Side-chain recognition between a minibinder and an NTF2 family protein

The target is a nuclear transport factor 2 family protein from a Rhodothermaceae bacterium.

Target sequence: MYRAFPFLLILLYAPATFAQEANPEDVSSPDVIVQTLYDIISTPAGEAPDWDRWRTLFIPEARLIAISSNESGRNSYFTWTYEEYISQVGPYFLENPFYEVEVSHTSERFGNLVHRFSTYESYRALGLEPFSRGINSIQLLRMDNRWWIVTIFWQSESDSLPLPKKYLPGE

Starting binder: MKDFTIPTKFYEIIKKDEKPPEDDIEPIKFLGYPVLMIKKGMEKIELPNGDYLYIYDVELKPIEE

Computed backbone of the complex, before any changes:
């Protein structure tokens, strides 16, 4: 009766998972990696973003941080790893059409460091008015002959916080 | 509008001489969308200056039209 062997418990969860290598065409420059980021999350309802492609963009320690917009004046935010964004927010993108584009940016570069202040507009469908606009503050790292996302930190425009003209597309 | 539920964490600094909001449900904007934030759980961390970082387990759901 005691011959039941729990051999099954030792190795059943241990398949090694290899991270997908980035497509070099996705990560070749600051402009390209940011365009790839926006392309991945721009999907119609019923279609999940390519989360495997998403994973290739980030350093392991990367953070995504959203400043909460509310009327109370309280200081608040959401924060995720890139994996937490998939698991927690990903179902929203599957269920809802979402398209986001960069309409302008300002950038600074020093060696392998880029800071990008990326003005975004978000749409429910192509050809509609944007339902949201704001700034993605994006920190990029050049390492191993490619670019990596270190941080995406953003706040949406609101009635009490309009985008300054310097962050809007040229006149 | 599709049904969705986003389980996530919401972070808020509350001054040492204030109380956190008591309501379990709060309307907020998330990814440009009006949602109800439903607080399910809470923990807090004391900051060096005596203020608190409140960390809520939340669900975000669409506001019914």
């Amino acid at each position: 009766m005691y011959r039941a062997f729990p051999f099954l418990l030792i190795l059943l969860y241990a398949p090694a998972t290899f991270a997908q290598e980035a497509n070099p065409e996705d990560v070749s420059s600051p402009d390209v990696i940011v365009q790839t980021l926006y392309d991945i999350i721009s999907t119609p309802a019923g279609e999940a973003p390519d989360w495997d492609r998403w994973r290739t963009l980030f350093i392991p320690e990367a953070r995504l941080i959203a400043i909460s917009s509310n009327e109370s004046g309280r200081n608040s935010y959401f924060t995720w790893t890139y994996e937490e964004y998939i698991s927690q927010v990903g179902p929203y993108f599957l269920e809802n059409p979402f398209y986001e584009v960069e309409v302008s940016h300002t950038s600074e570069r020093f060696g392998n460091l880029v800071h990008r202040f990326s003005t975004y507009e978000s749409y429910r469908a192509l050809g509609l008015e944007p339902f949201s606009r704001g700034i993605n503050s994006i920190q990029l790292l050049r390492m191993d002959n490619r670019w990596w996302i270190v941080t995406i930190f953003w706040q949406s425009e609101s009635d009490s916080l309009p985008l300054p003209k310097k962050y809007l597309p040229g006149e | 509008m599709k049904d969705f539920t986003i389980p996530t964490k919401f972070y808020e600094i509350i001054k040492k001489d204030e109380k956190p909001p008591e309501d379990d449900i709060e309307p907020i904007k998330f990814l440009g969308y009006p949602v109800l934030m439903i607080k399910k759980g809470m923990e807090k961390i004391e900051l060096p200056n005596g203020d608190y970082l409140y960390i809520y387990d939340v669900e975000l759901k669409p506001i019914e039209e």

All structures and binding effects described here are computed predictions, not laboratory measurements.

The first design makes the substitution P7K in the binder's first strand, where Pro7 only grazes the target's Gln88. Predicted affinity rises, and this design becomes the current lead. Lys7 is just as loosely associated with Gln88. Elsewhere, binder Met1 meets target Asn96 and the backbone of binder Leu31 hydrogen-bonds to target Tyr92, while binder Ile6 leaves target Val89. Proline lacks an amide hydrogen and fits strands poorly, so the gain may come from a more regular backbone.

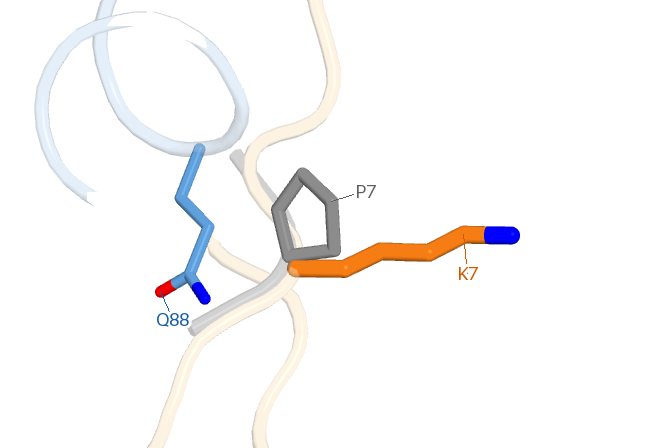
P7K beside Gln88, with the old side chain in gray, the new one in orange and the target in blue. The close-ups each come from a single predicted structure, whose polar contacts are dashed; the text goes by what most predictions agree on, which may be fewer bonds.

F10M alters the same strand, where Phe10 lies against the target's Ser68, Ser76 and Phe78. Predicted affinity is about the same, and the current lead stands. Methionine gives up Ser68 but keeps the other partners, suggesting that a flexible hydrophobic chain can substitute for the ring.

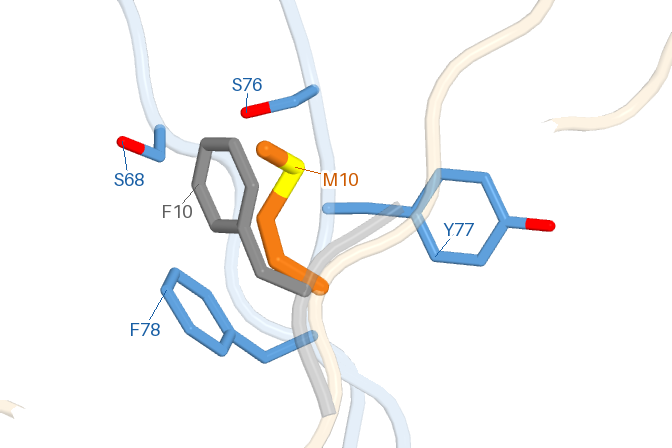
F10M with target residues Ser68, Ser76, Tyr77 and Phe78.

In the binder's third strand, Y33D replaces a tyrosine that rests against the target's Tyr92 and Arg124. Predicted affinity rises, so the current lead now carries both P7K and Y33D. Asp33 stays against Tyr92, adds a hydrogen bond to it and forms a salt bridge with Arg124. A carboxylate complements both a hydroxyl and a positive guanidinium group, which probably outweighs the accompanying losses: the Met1 contact and Leu31 hydrogen bond gained earlier, and the contact of binder Pro21 with target Arg74.

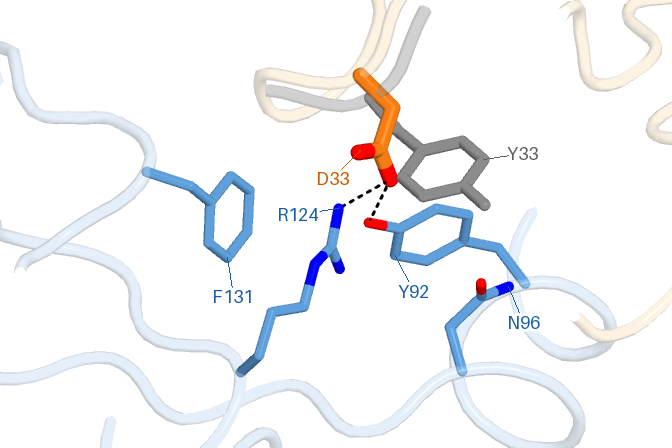
Y33D with target residues Tyr92, Asn96, Arg124 and Phe131.

Next comes E12I in the first strand, where Glu12 touches the target's Arg74 and Ser76 and hydrogen-bonds to the serine. Predicted affinity holds steady, and the substitution is not kept. Isoleucine touches the same residues without the hydrogen bond, so neither that bond nor the charge appears essential.

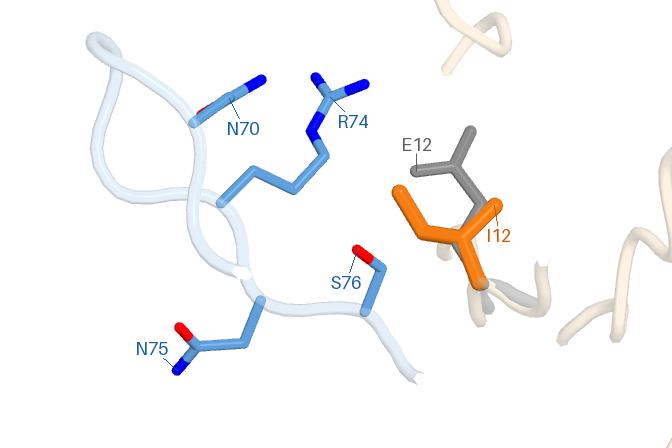
E12I with target residues Asn70, Arg74, Asn75 and Ser76.

D3N changes an aspartate in the binder's N-terminal loop that has only marginal contact with the target's Glu95. There is no appreciable change in predicted affinity, and Asp3 stays. Asparagine is equally peripheral, so any repulsion between the original acids was probably weak.

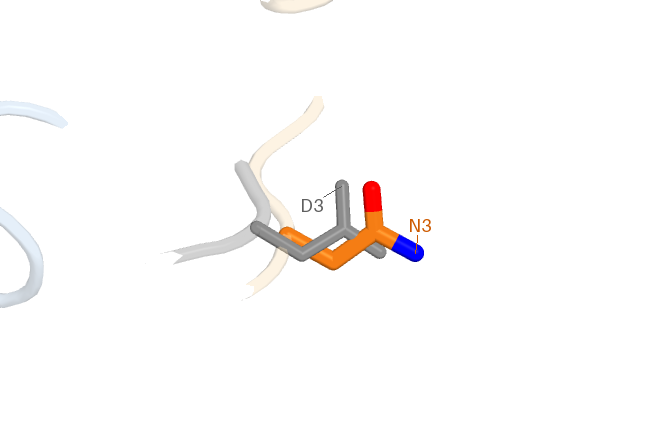
D3N, with no target residue near enough to be drawn.

With T8R, the position in question is a first-strand threonine that contacts the target's Phe78 and Gln88 and hydrogen-bonds to Trp80 and Gln88. Predicted affinity falls sharply, and the design is dropped. The complex cannot be modelled with confidence, leaving the arginine's contacts unknown. A long, charged chain plausibly cannot fit where a small hydroxyl-bearing one meets its partners so closely.

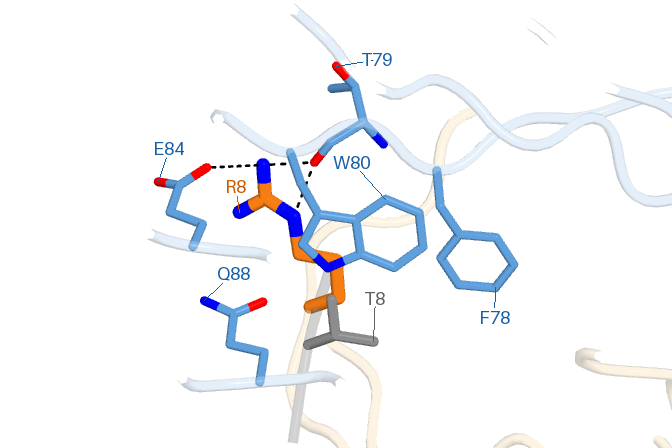
T8R with target residues Phe78, Thr79, Trp80, Glu84 and Gln88.

E12N returns to the binder glutamate that lies along the target's Arg74 and hydrogen-bonds to Ser76. The design is level with the current lead in predicted affinity and does not replace it. Asparagine retains the hydrogen bond but loses Arg74, a contact that also seems dispensable.

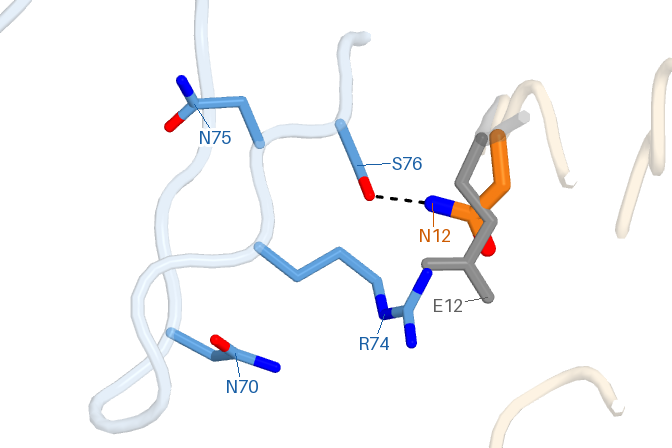
E12N with target residues Asn70, Arg74, Asn75 and Ser76.

E12D shortens that same glutamate, beside target Arg74 and Ser76, while preserving its charge. Predicted affinity hardly moves, and Glu12 is retained. Asp12 hydrogen-bonds to Ser76 and makes a salt bridge with Arg74, and binder Phe10 regains target Ser68. However, binder Glu18 loses its own bridge to Arg74, so the arginine may simply have exchanged partners.

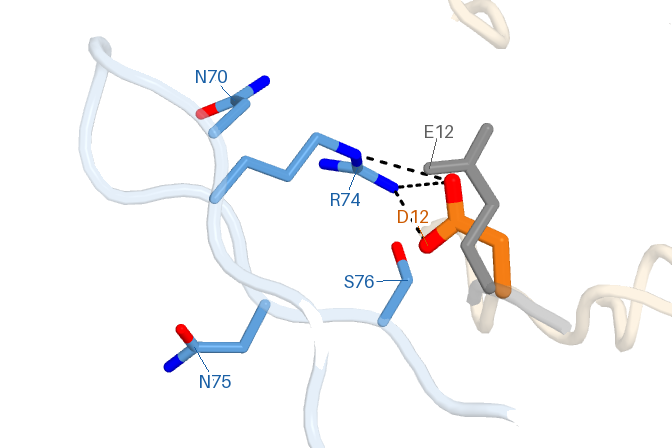
E12D with target residues Asn70, Arg74, Asn75 and Ser76.

In the N-terminal loop, T5F replaces a threonine that just brushes the target's Pro91. This leaves predicted affinity essentially unchanged, and the current lead remains. The ring gets no better purchase on Pro91, and small gains and losses elsewhere around target Ser68, Arg74 and Ser76 appear to cancel. Added hydrophobic area presumably helps little without a surface to cover.

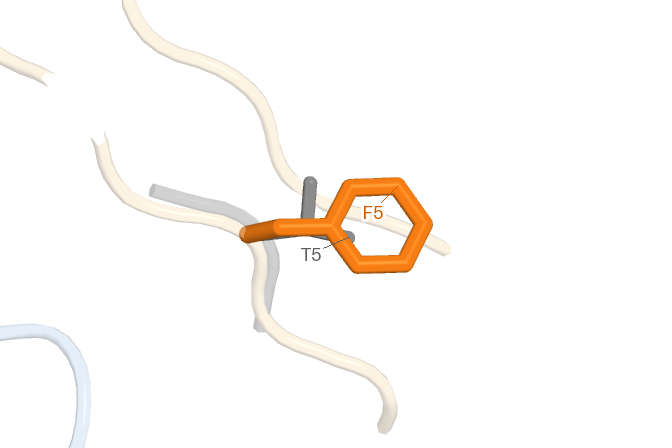
T5F, with no target residue within drawing range.

L31V involves the loop after the binder's second strand, where Leu31 nestles against the target's Tyr92 and Phe93. Predicted affinity falls, and leucine is kept. Valine touches Tyr92 and Phe98 and forms a backbone hydrogen bond to Tyr92, while binder Lys2 meets target Asn96. Phe93 is lost, however, suggesting that leucine's reach matters more than these additions.

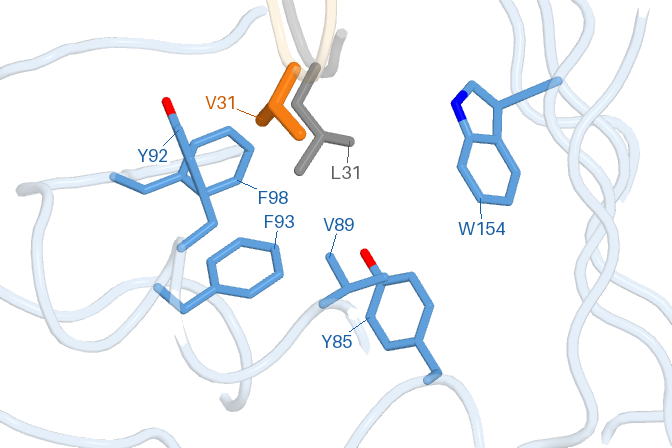
L31V with target residues Tyr85, Val89, Tyr92, Phe93, Phe98 and Trp154.

V58L enlarges a valine in the binder's fourth strand that lies at the fringe of the target's Phe78. A large fall in predicted affinity follows, and the design is set aside. Leu58 has no persistent contact with the target, and binder Ile28 and Leu60 both lose Phe78. The larger, differently branched side chain may disturb the hydrophobic cluster that receives this ring.

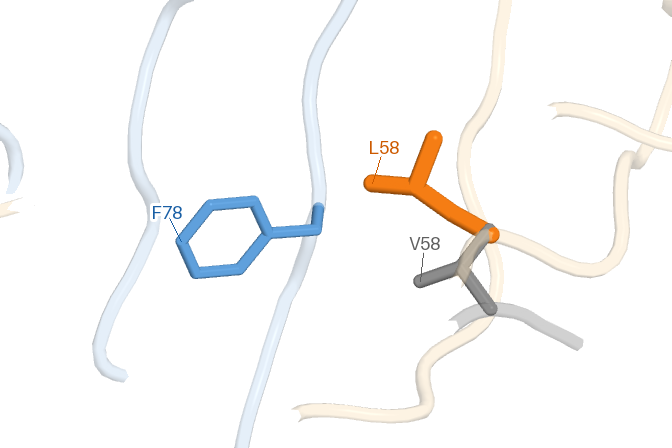
V58L with target residue Phe78.

F10Y adds a hydroxyl to the binder ring that, in the current lead, contacts the target's Ser76 and Phe78. Predicted affinity stays about where it was, so Phe10 remains. Tyrosine keeps both contacts and hydrogen-bonds to target Asn70 and Ser76, while binder Glu12 loses its bond to Ser76. That exchange, and the cost of taking polar groups out of water, may cancel the benefit.

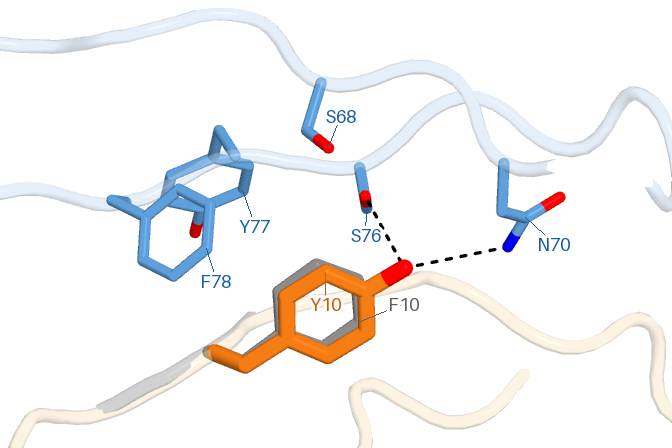
F10Y with target residues Ser68, Asn70, Ser76, Tyr77 and Phe78.

F10W puts tryptophan in place of the same phenylalanine against target Ser76 and Phe78. Here predicted affinity falls steeply, and the substitution is discarded. Trp10 keeps those partners, reaches target Ser68 and hydrogen-bonds to Ser76, but the strand's other contacts shift. Binder Thr8 loses Phe78 and Gln88 and leans against Trp80, while binder Ile6 and Lys7 take up Gln88. Since methionine and tyrosine are tolerated, the likely cause is the bulky indole displacing the strand from its fit around Thr8.

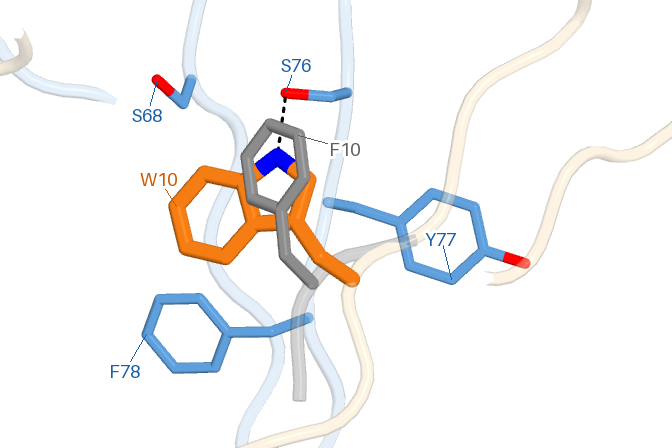
F10W with target residues Ser68, Ser76, Tyr77 and Phe78.

G32L introduces a side chain at a binder loop glycine that skims the target's Phe131 and Ser132. Predicted affinity falls substantially, and glycine stays. Leu32 contacts target Tyr92, and binder Glu12 loses its hydrogen bond to Ser76, but these changes hardly explain so large an effect. The loop may need a backbone conformation, or a close approach, that glycine allows.

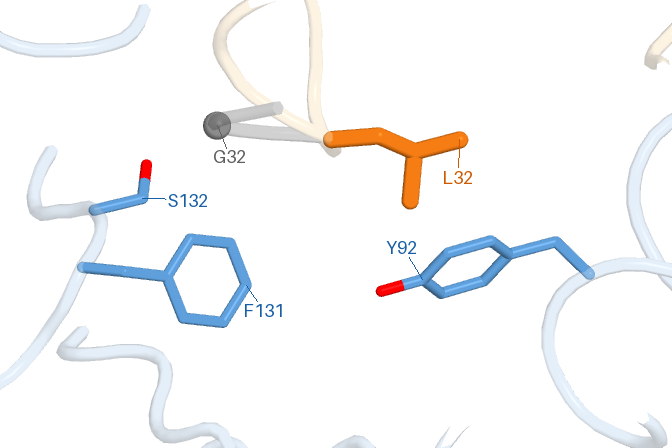
G32L with target residues Tyr92, Phe131 and Ser132.

K7G removes the first-strand lysine side chain, which makes only glancing contact with the target's Gln88. The fall in predicted affinity is large, and Lys7 is preserved. Glycine is similarly remote from Gln88. Although binder Leu31 gains target Phe98, binder Thr8 packs less well with Gln88, Glu12 loses its bond to Ser76 and Phe30 leaves Phe78. Glycine and proline are both poor strand formers, so lysine's advantage over each probably lies in supporting the strand.

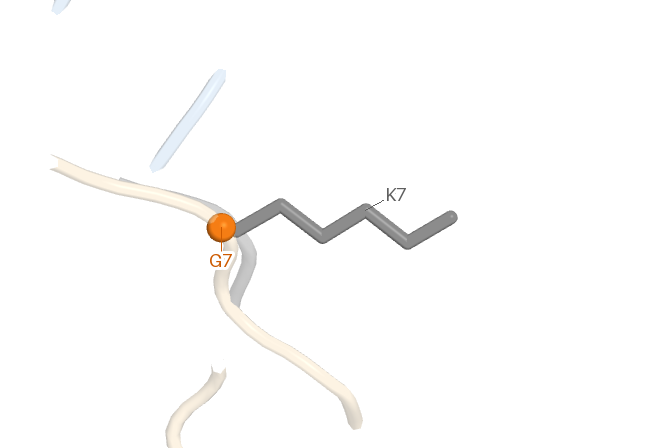
K7G, shown without target residues because none is close enough.

In the second strand, F30Y modifies a phenylalanine that sits among the target's Phe78, Trp80 and Val89. Predicted affinity falls far below that of the current lead, which is retained. Tyrosine keeps the aromatic partners but loses Val89; binder Phe4 also leaves target Tyr92, and Glu12 loses its bond to Ser76. The hydroxyl finds no hydrogen-bond partner on the target and is probably costly to bury in this nonpolar patch.

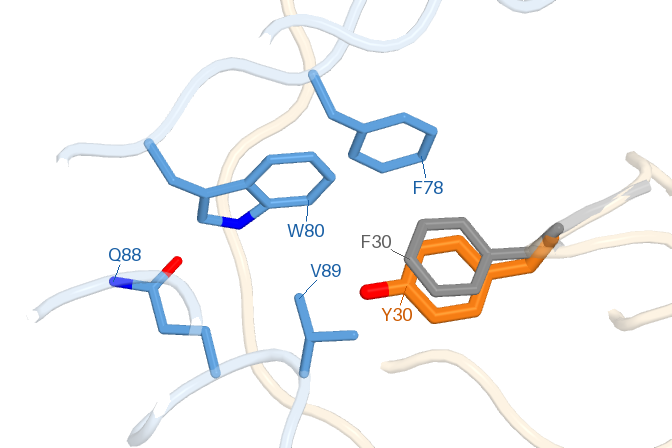
F30Y with target residues Phe78, Trp80, Gln88 and Val89.

E26Q neutralizes a second-strand glutamate lying against the target's Asn70. Predicted affinity is much as before, and the substitution is not adopted. Glutamine makes no lasting contact with the target, which suggests that the Asn70 contact contributes little.

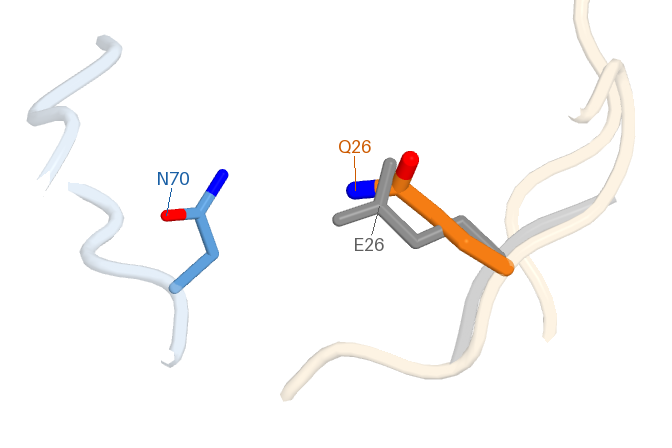
E26Q with target residue Asn70.

L31A trims the binder loop leucine that contacts the target's Tyr92 and Phe93. Predicted affinity falls, leaving the current lead in place. Alanine reaches only Tyr92; elsewhere, binder Pro21 regains target Arg74 and Glu12 loses its bond to Ser76. Both shorter replacements at position 31 lose Phe93, supporting the inference that length matters here.

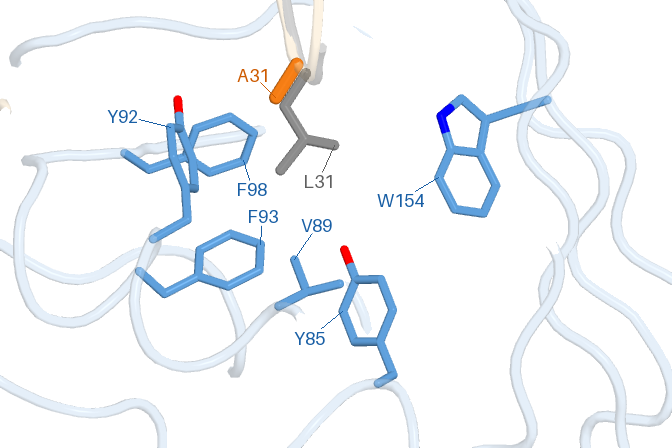
L31A with target residues Tyr85, Val89, Tyr92, Phe93, Phe98 and Trp154.

The best design overall combines P7K and Y33D. Its predicted affinity is far above that of the starting binder, and its interface is modelled with confidence.

Final binder: MKDFTIKTKFYEIIKKDEKPPEDDIEPIKFLGDPVLMIKKGMEKIELPNGDYLYIYDVELKPIEE

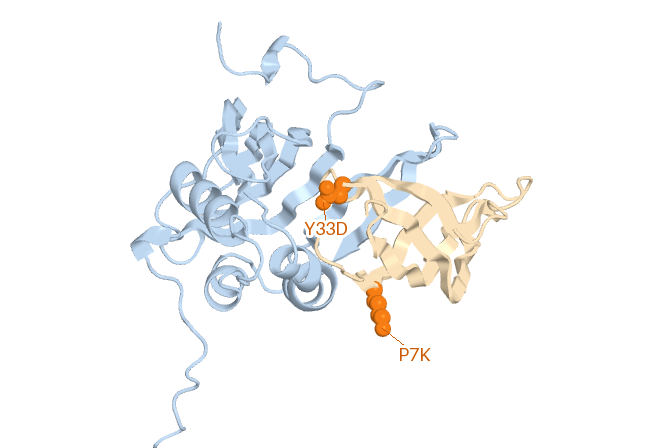
The final complex, with the target in pale blue, the binder in pale orange and the side chains that differ from the start as orange spheres.

The predictions favor a binder whose first strand pairs with the target's, through backbone hydrogen bonding between binder Tyr11 and target Tyr77, and whose nonpolar side chains gather around target Phe78. Binder Phe30 covers Phe78, Trp80 and Val89, assisted at Phe78 by Ile28 and Leu60, with Val58 apparently supporting the cluster. Position 8 favors a small hydrogen-bonding threonine for target Trp80 and Gln88, and position 10 accepts phenylalanine, methionine or tyrosine. Near target Tyr92, the preferred arrangement is a leucine at 31 that reaches Phe93, glycine at 32 and an aspartate at 33 that pairs with Arg124. Position 7 favors a strand-compatible residue such as lysine, while positions 3, 5, 12 and 26 tolerate the substitutions tried.

The same predictions argue against extra bulk at binder positions 8, 32 and 58, tryptophan at 10, a hydroxyl at 30, shorter side chains at 31, and proline or glycine at 7. New contacts offer little predicted benefit when they displace those already holding the interface together.